# Recognition of a DUF469 protein by a minibinder

The target was a DUF469 domain-containing protein from Desulfoluna, possibly a single domain of it. Its site comprised a glycine-rich strand, neighbouring hydrophobic and acidic side chains, a loop tryptophan and a basic N-terminal helix.

Target sequence: MKKRLRKKLHVGEFQEFGFNLTIKFTEGNTNEALDAFVETFLDEVVDPNGLDFGGGGDCFDFAGFVVLATRGSVTEEHRALTSAWLEKREDVTSFEVGELVDAWYP

Starting binder, 87 residues: QPPTFRIYMTPFFARRVLEYNIAKGPESLENYLKEFIKNHEFYPLSVIKNMAEATEEILEEYEDDLDEEIYELLEEFLEELKEILNQ

Modelled complex:
């Protein structure tokens, strides 16, 4: 790719940090409950804090990656609030909120 | 009911993924786009819509800056996404 286009796209020009999530749900979880969980997560954690999200899984095991909704990096405070939210979820049996890693070169 | 695999992307995440593959070049982009279409059933329709909107934004914003091959790949991709959304 030409240098001019790369600069315009900002890919590889700026270090942007995100963090991984891994989540295990309760044994009785359902496909519908997974969809509702993700929607609630987006509404209560991702959107209010200017975050963005991509991930996948099923109603037993889910994993994803959290980034800032603009250019820049997520912070340790974003990790902490995500952990606190997950700890309150009765449908979550365990989770890991990963360390900050480069979103472009994880 | 058996568990169903799902893939979620918010709008800016969809945009970032496309931009990453564009920057890698036409081979990387083409491989990603074909795999996305092949596996489209794993994405909720809202995610398909986010991807279509991100593709449209890139075509509009970078019209004169994209290589012809990349532009054509994205146009074809957008048409395929619109077909999925119309089903």
């Amino acid at each position: 790719m030409k240098k001019r286009l790369r600069k315009k796209l900002h890919v590889g020009e700026f270090q942007e940090f995100g963090f991984n999530l891994t989540i295990k749900f309760t044994e009785g979880n359902t496909n519908e409950a997974l969809d509702a969980f993700v929607e609630t997560f987006l509404d209560e954690v991702v959107d209010p804090n200017g975050l963005d999200f991509g991930g996948g899984g099923d109603c037993f095991d889910f994993a994803g990656f959290v980034v800032l909704a603009t250019r820049g990096s997520v912070t340790e405070e974003h990790r902490a609030l995500t952990s606190a939210w997950l700890e309150k979820r009765e449908d979550v049996t365990s989770f890991e909120v990963g360390e900050l890693v480069d979103a472009w070169y994880p | 009911q058996p568990p169903t695999f799902r893939i979620y992307m918010t709008p800016f995440f969809a945009r970032r993924v496309l931009e990453y593959n564009i920057a890698k070049g036409p081979e990387s982009l083409e491989n990603y786009l074909k795999e996305f279409i092949k596996n489209h059933e794993f994405y909720p329709l809202s995610v398909i819509k986010n991807m279509a909107e991100a593709t449209e934004e890139i075509l509009e914003e970078y019209e004169d800056d994209l290589d012809e091959e990349i532009y054509e790949l994205l146009e074809e991709f957008l048409e395929e996404l619109k077909e999925i959304l119309n089903q």

All structures and binding changes described here were predicted by computation, and none was observed experimentally. Each mutant was made from, and compared with, the baseline, meaning the best design up to that point.

## The N-terminal loop and first helix

T4G removed a binder loop side chain that hydrogen-bonded to target N31, as did its backbone. Predicted binding was essentially unchanged, and the starting design remained the baseline. The glycine only grazed the target, and binder P2 also lost its bond to N31, suggesting that these bonds contributed little overall.

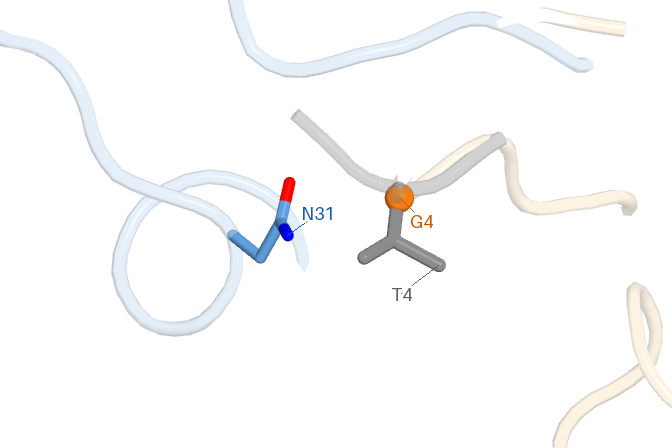
T4G beside target N31, with the old side chain in gray, the new in orange and target residues in blue. In every panel, a dashed line is a polar contact in that particular model; the text goes by what most predictions agree on, which may be fewer bonds.

E19A shortened a glutamate in the binder's first helix that lay against target L9 and formed a salt bridge with target R71. Computed binding went up, and the mutant became the baseline. The alanine still touched L9, while binder I22 and A23 gained contacts with target L5 and R6, respectively. Closer seating of the helix may have outweighed the loss of the salt bridge and of a hydrogen bond from binder R16.

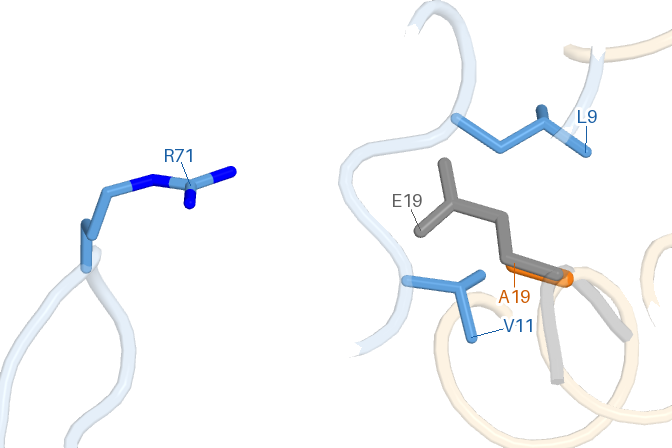
E19A with target L9, V11 and R71.

F12G/F42Y/P44T removed a first-helix ring that rested on target D52 and A69, and altered two loop residues without lasting target contacts. Predicted affinity rose sharply, and all three mutations were kept. Binder G12 and T44 merely brushed the target and Y42 made no steady contact, but binder Y8 gained packing against target L34 and D35, as did binder T10 against target D52. Removing the ring may have let these neighbours settle closer, although no mutation was tested separately.

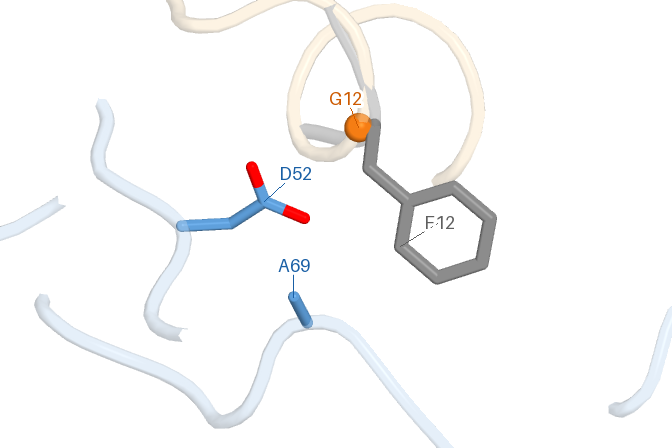
F12G with target D52 and A69.

T4G/F5Y/H40P again removed the threonine bonded to target N31, added a hydroxyl to the ring lying on target G56 and G57, and replaced a noncontacting loop histidine. The modelled interface improved, making this the baseline. Binder Y5 covered the same glycines, while the preceding residues lost contacts, so the contacts did not explain the gain. The earlier neutrality of T4G pointed tentatively to F5Y, H40P or the combination.

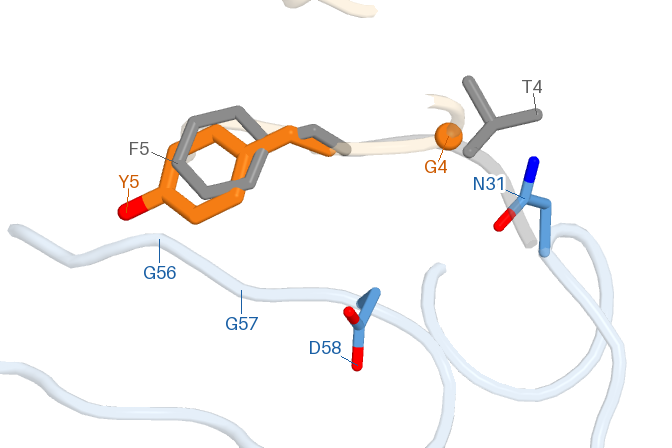
F5Y and T4G with target N31, G56, G57 and D58.

## Around target W104 and D52

In Y20K/E72N/E80D, lysine replaced a first-helix tyrosine that leaned on target W104, and two fourth-helix glutamates outside the interface were exchanged. Computed binding stayed about level, and the baseline was retained. The lysine lay against W104 and hydrogen-bonded to its backbone, perhaps compensating for the lost ring.

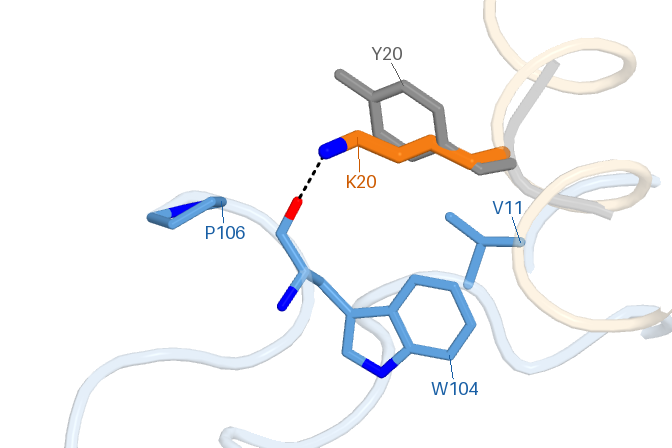
Y20K with target V11, W104 and P106.

T10I/R16M/I22L altered three contacting binder residues. T10, in the loop after the strand, hydrogen-bonded to target D52 and F53; in the first helix, R16 formed a salt bridge with target E16, and I22 touched target L5 and L9. Predicted affinity fell steeply. The isoleucine kept the backbone bond to F53, but the side-chain hydrogen bonds, the salt bridge and position 22's contact with L5 disappeared. Hydrophobic replacements probably left the target's acidic groups poorly partnered.

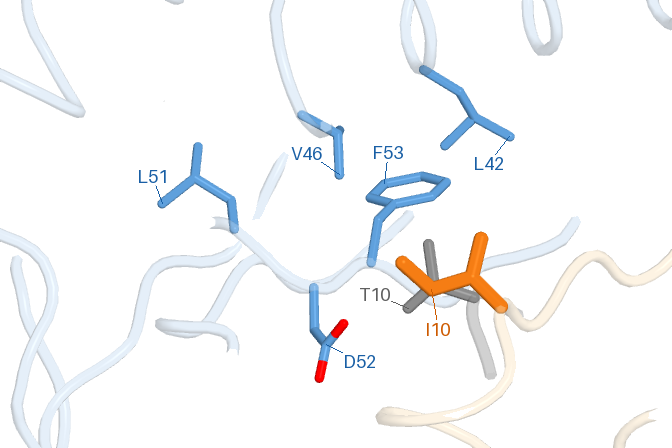
T10I with target L42, V46, L51, D52 and F53.

Y5S/R16A/Y20E replaced the ring over the target's glycines, the arginine paired with target E16 and the tyrosine on target W104. The mutant underperformed by a wide margin in silico. Binder S5 and E20 scarcely reached the target, A16 kept only W104, and binder I22 lost its hold on the target's N-terminal helix. Lost packing and lost charge pairing plausibly acted together.

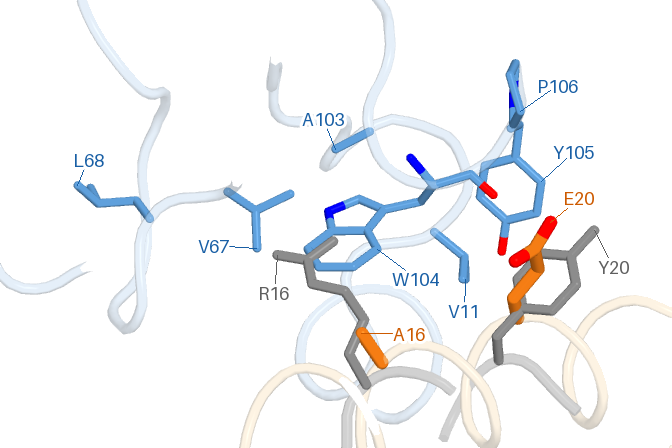
R16A and Y20E with target residues including V67, L68, A103 and W104.

N86A changed a residue near the end of the binder's fourth helix that had no stable target partner. Predicted affinity hardly moved, and the mutation was not kept. The alanine likewise stayed clear of the target.

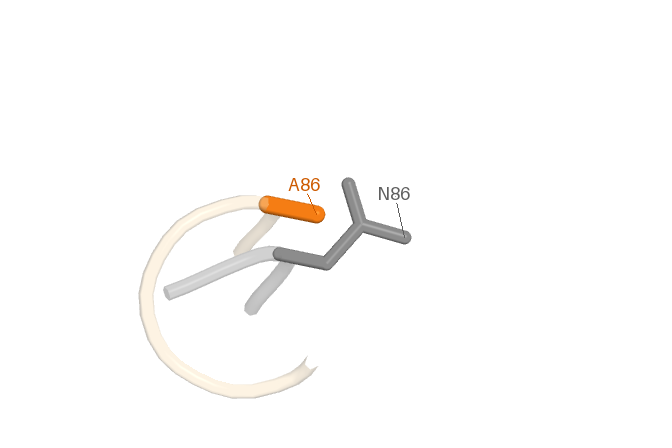
N86A, with no target residue near enough to be drawn.

Y5E/Y20R/L66Y exchanged the tyrosines on target G56/G57 and W104, together with a loop leucine that touched target L5. Predicted binding was reduced. The arginine still met W104, and binder D65 gained a salt bridge to target R4, but the glutamate only skimmed G57 and binder Y66 made no lasting contact. Packing lost at positions 5 and 66 seemed the likeliest cost.

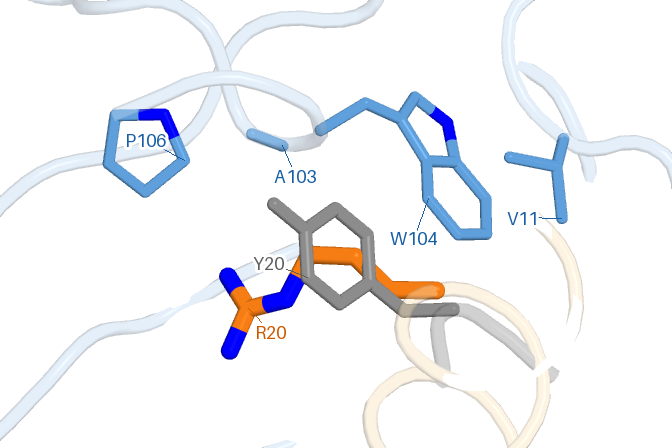
Y20R with target V11, A103, W104 and P106.

G12E/T44P/A52V changed two binder residues that lightly touched target D52 and D35, respectively, and a noncontacting alanine in the third helix. The modelled interface deteriorated markedly. The glutamate pressed against D52, binder F13 lost contact with that residue, and binder T10 lost target L42. Crowding and repulsion between carboxylates were plausible causes, though the other two mutations could have contributed.

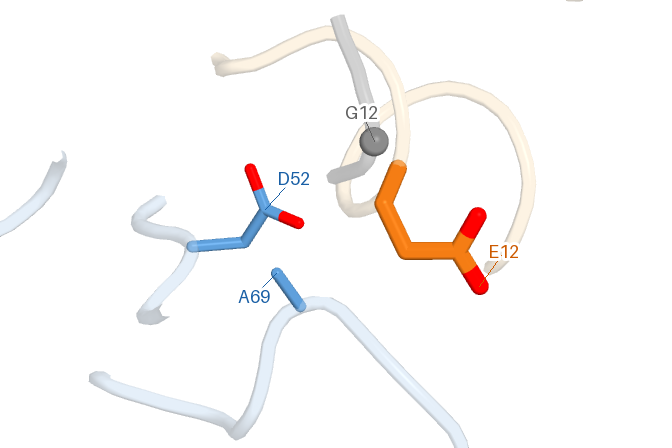
G12E with target D52 and A69.

Y20K, on its own, replaced the ring resting on target W104. Computed binding was much the same, so the baseline kept its tyrosine. The lysine again combined packing with a hydrogen bond to the W104 backbone, implying that an aromatic ring was not essential here.

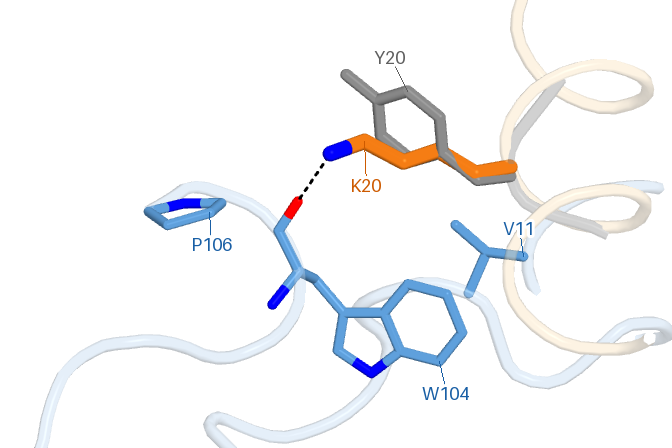
Y20K beside target V11, W104 and P106.

Q1L/Y20M/P40A put methionine in place of the same tyrosine and changed two binder loop residues that lacked steady target contacts. Predicted affinity fell. The methionine still lay on target W104; binder I22 lost target L5, while binder D65 gained a salt bridge to target R4. These shifts gave no clear explanation, and removing the proline may also have loosened its loop.

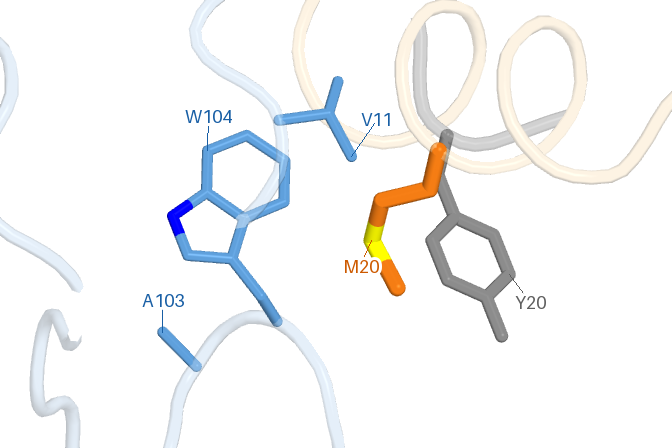
Y20M with target V11, A103 and W104.

## The glycine-rich strand and its surroundings

Y5I/G12L/D67E altered the ring on target G56 and G57, the glycine near target D52, and a loop aspartate paired with target K2. Computed binding went down substantially. The salt bridge survived and the leucine reached target A69, but the isoleucine made only glancing contact with G57. A branched side chain probably fitted the flat glycine surface less well than a ring, and renewed bulk at position 12 may have added to the cost.

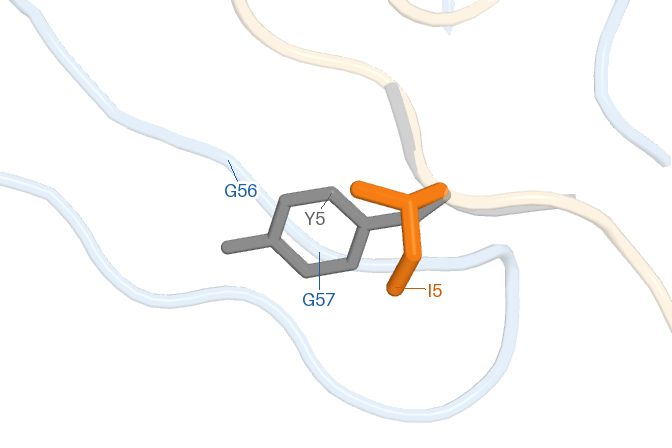
Y5I with target G56 and G57.

L33A trimmed a leucine in the binder's second helix that did not engage the target. The mutant performed on a par with the baseline in silico and was not carried forward. The alanine made no steady target contact either, and the modelled fold apparently tolerated it.

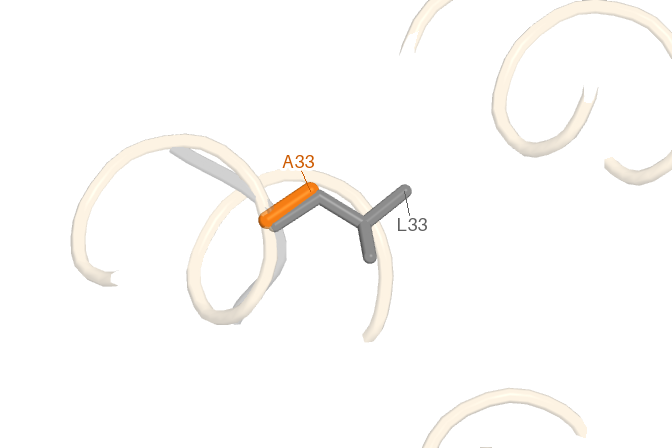
L33A, with no target residue close enough to show.

P2G/R16W/I22V replaced a loop proline that grazed target D58, the arginine that met target E16, V67 and W104, and the isoleucine on target L5 and L9. Predicted binding was greatly reduced. The new tryptophan touched target A103 and W104 but could form no salt bridge, the valine retained only L9, and binder F13 lost target V67. Aromatic bulk appeared a poor substitute for arginine's reach and charge, although R16W was not tested alone.

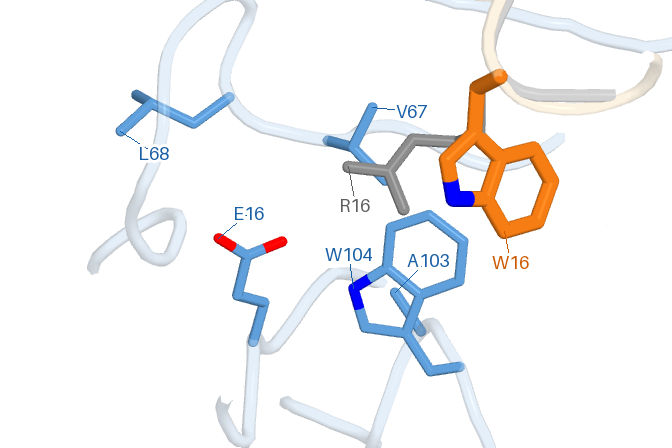
R16W with target E16, V67, L68, A103 and W104.

R6N/Y8I/A19V changed two binder strand residues and the alanine near target L9 and V11. Binder R6 and Y8 both touched target L34 and engaged target D35, through a salt bridge and a hydrogen bond respectively. Predicted affinity fell far below the baseline's. Those contacts vanished, along with position 6's backbone bond to target G57, although the isoleucine kept its bond to target G55 and its packing on target V38 and F62. The valine gained packing on target L9, V11 and W104, while binder I22 lost its own. Weakened strand pairing and the loss of partners for D35 were likely contributors.

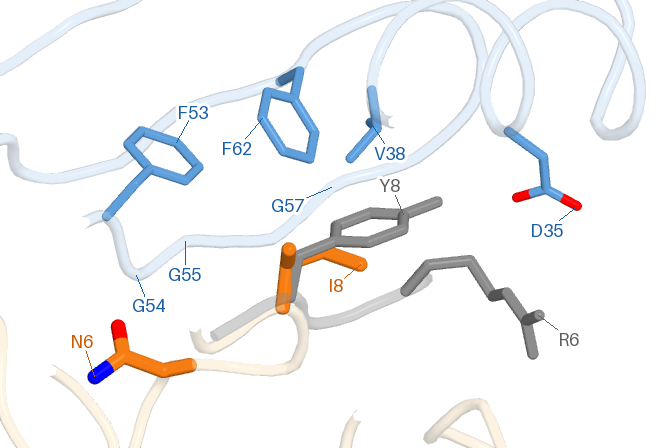
Y8I and R6N with target residues including D35, V38, G55, G57 and F62.

T10V/R16A/I22V removed the hydroxyl bonded to target D52 and F53, the charge paired with target E16, and part of the side chain spanning target L5 and L9. The modelled interface deteriorated severely. Binder V10 preserved threonine's packing and backbone bond but not its side-chain hydrogen bonds; A16 hardly reached target W104, and V22 kept only target L9. Since valine nearly matches threonine in shape, the result was consistent with a role for the hydroxyl, though the accompanying losses prevented a firm assignment.

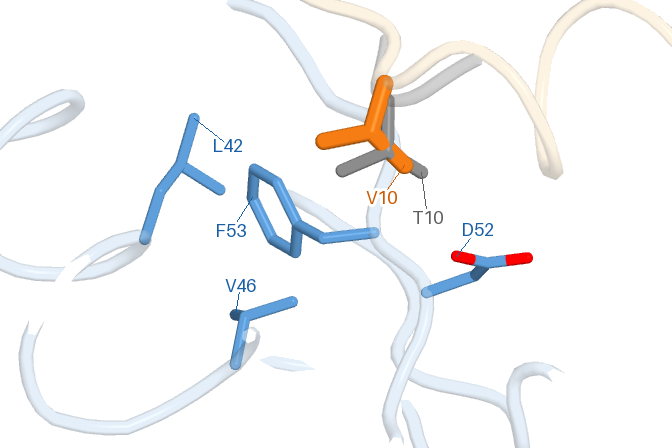
T10V with target L42, V46, D52 and F53.

S28E placed a charge on the binder's second helix, where serine had no persistent target contact. Predicted binding was about the same, and the baseline stood. The glutamate found no target partner either.

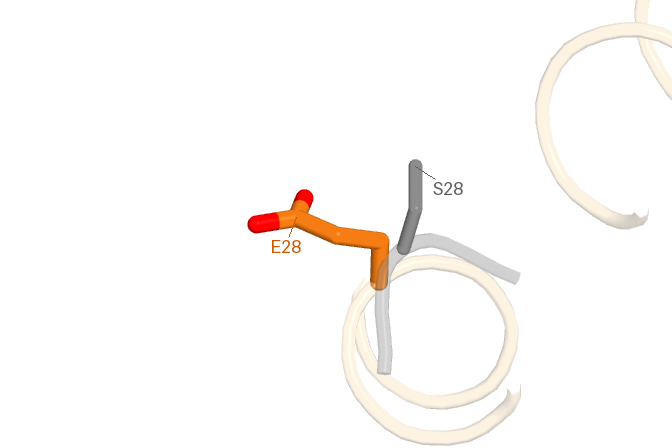
S28E, with no target residue within drawing distance.

## The whole interface

The best design was the baseline established by T4G/F5Y/H40P, which also carried E19A and F12G/F42Y/P44T. It far outperformed the starting binder in silico, and its interface was predicted with confidence.

Final binder: QPPGYRIYMTPGFARRVLAYNIAKGPESLENYLKEFIKNPEYYTLSVIKNMAEATEEILEEYEDDLDEEIYELLEEFLEELKEILNQ

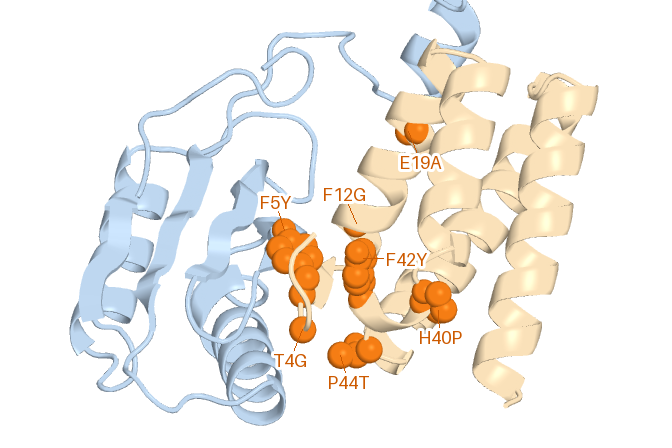
The final complex, with the target in pale blue, the binder in pale orange and side chains that differ from the start as orange spheres.

The predictions favored a binder whose backbone paired with target F53, G55 and G57. Along that stretch, they preferred an aromatic ring at binder position 5 over the target's glycines, R6 and Y8 to combine packing with polar bonds to target D35, and T10 to offer a hydroxyl to target D52. In the binder's first helix, they favored glycine at 12, alanine over glutamate at 19, arginine at 16 opposite target E16, and isoleucine at 22 across target L5 and L9. Tyrosine and lysine served about equally at 20, against target W104.

Binder F13, which was never varied, lay against target F53, F65 and V67, while binder Y62, D65, L66 and D67 met the target's basic N-terminal region with packing and complementary charge. Single mutations away from the interface made little difference.

Most of these preferences were inferred from combined mutations. Within that limit, the predictions argued against bulk or negative charge at binder position 12, loss of the rings at 5 and 8, and purely hydrophobic replacements for T10 and R16, whose polar groups faced the target's acidic side chains.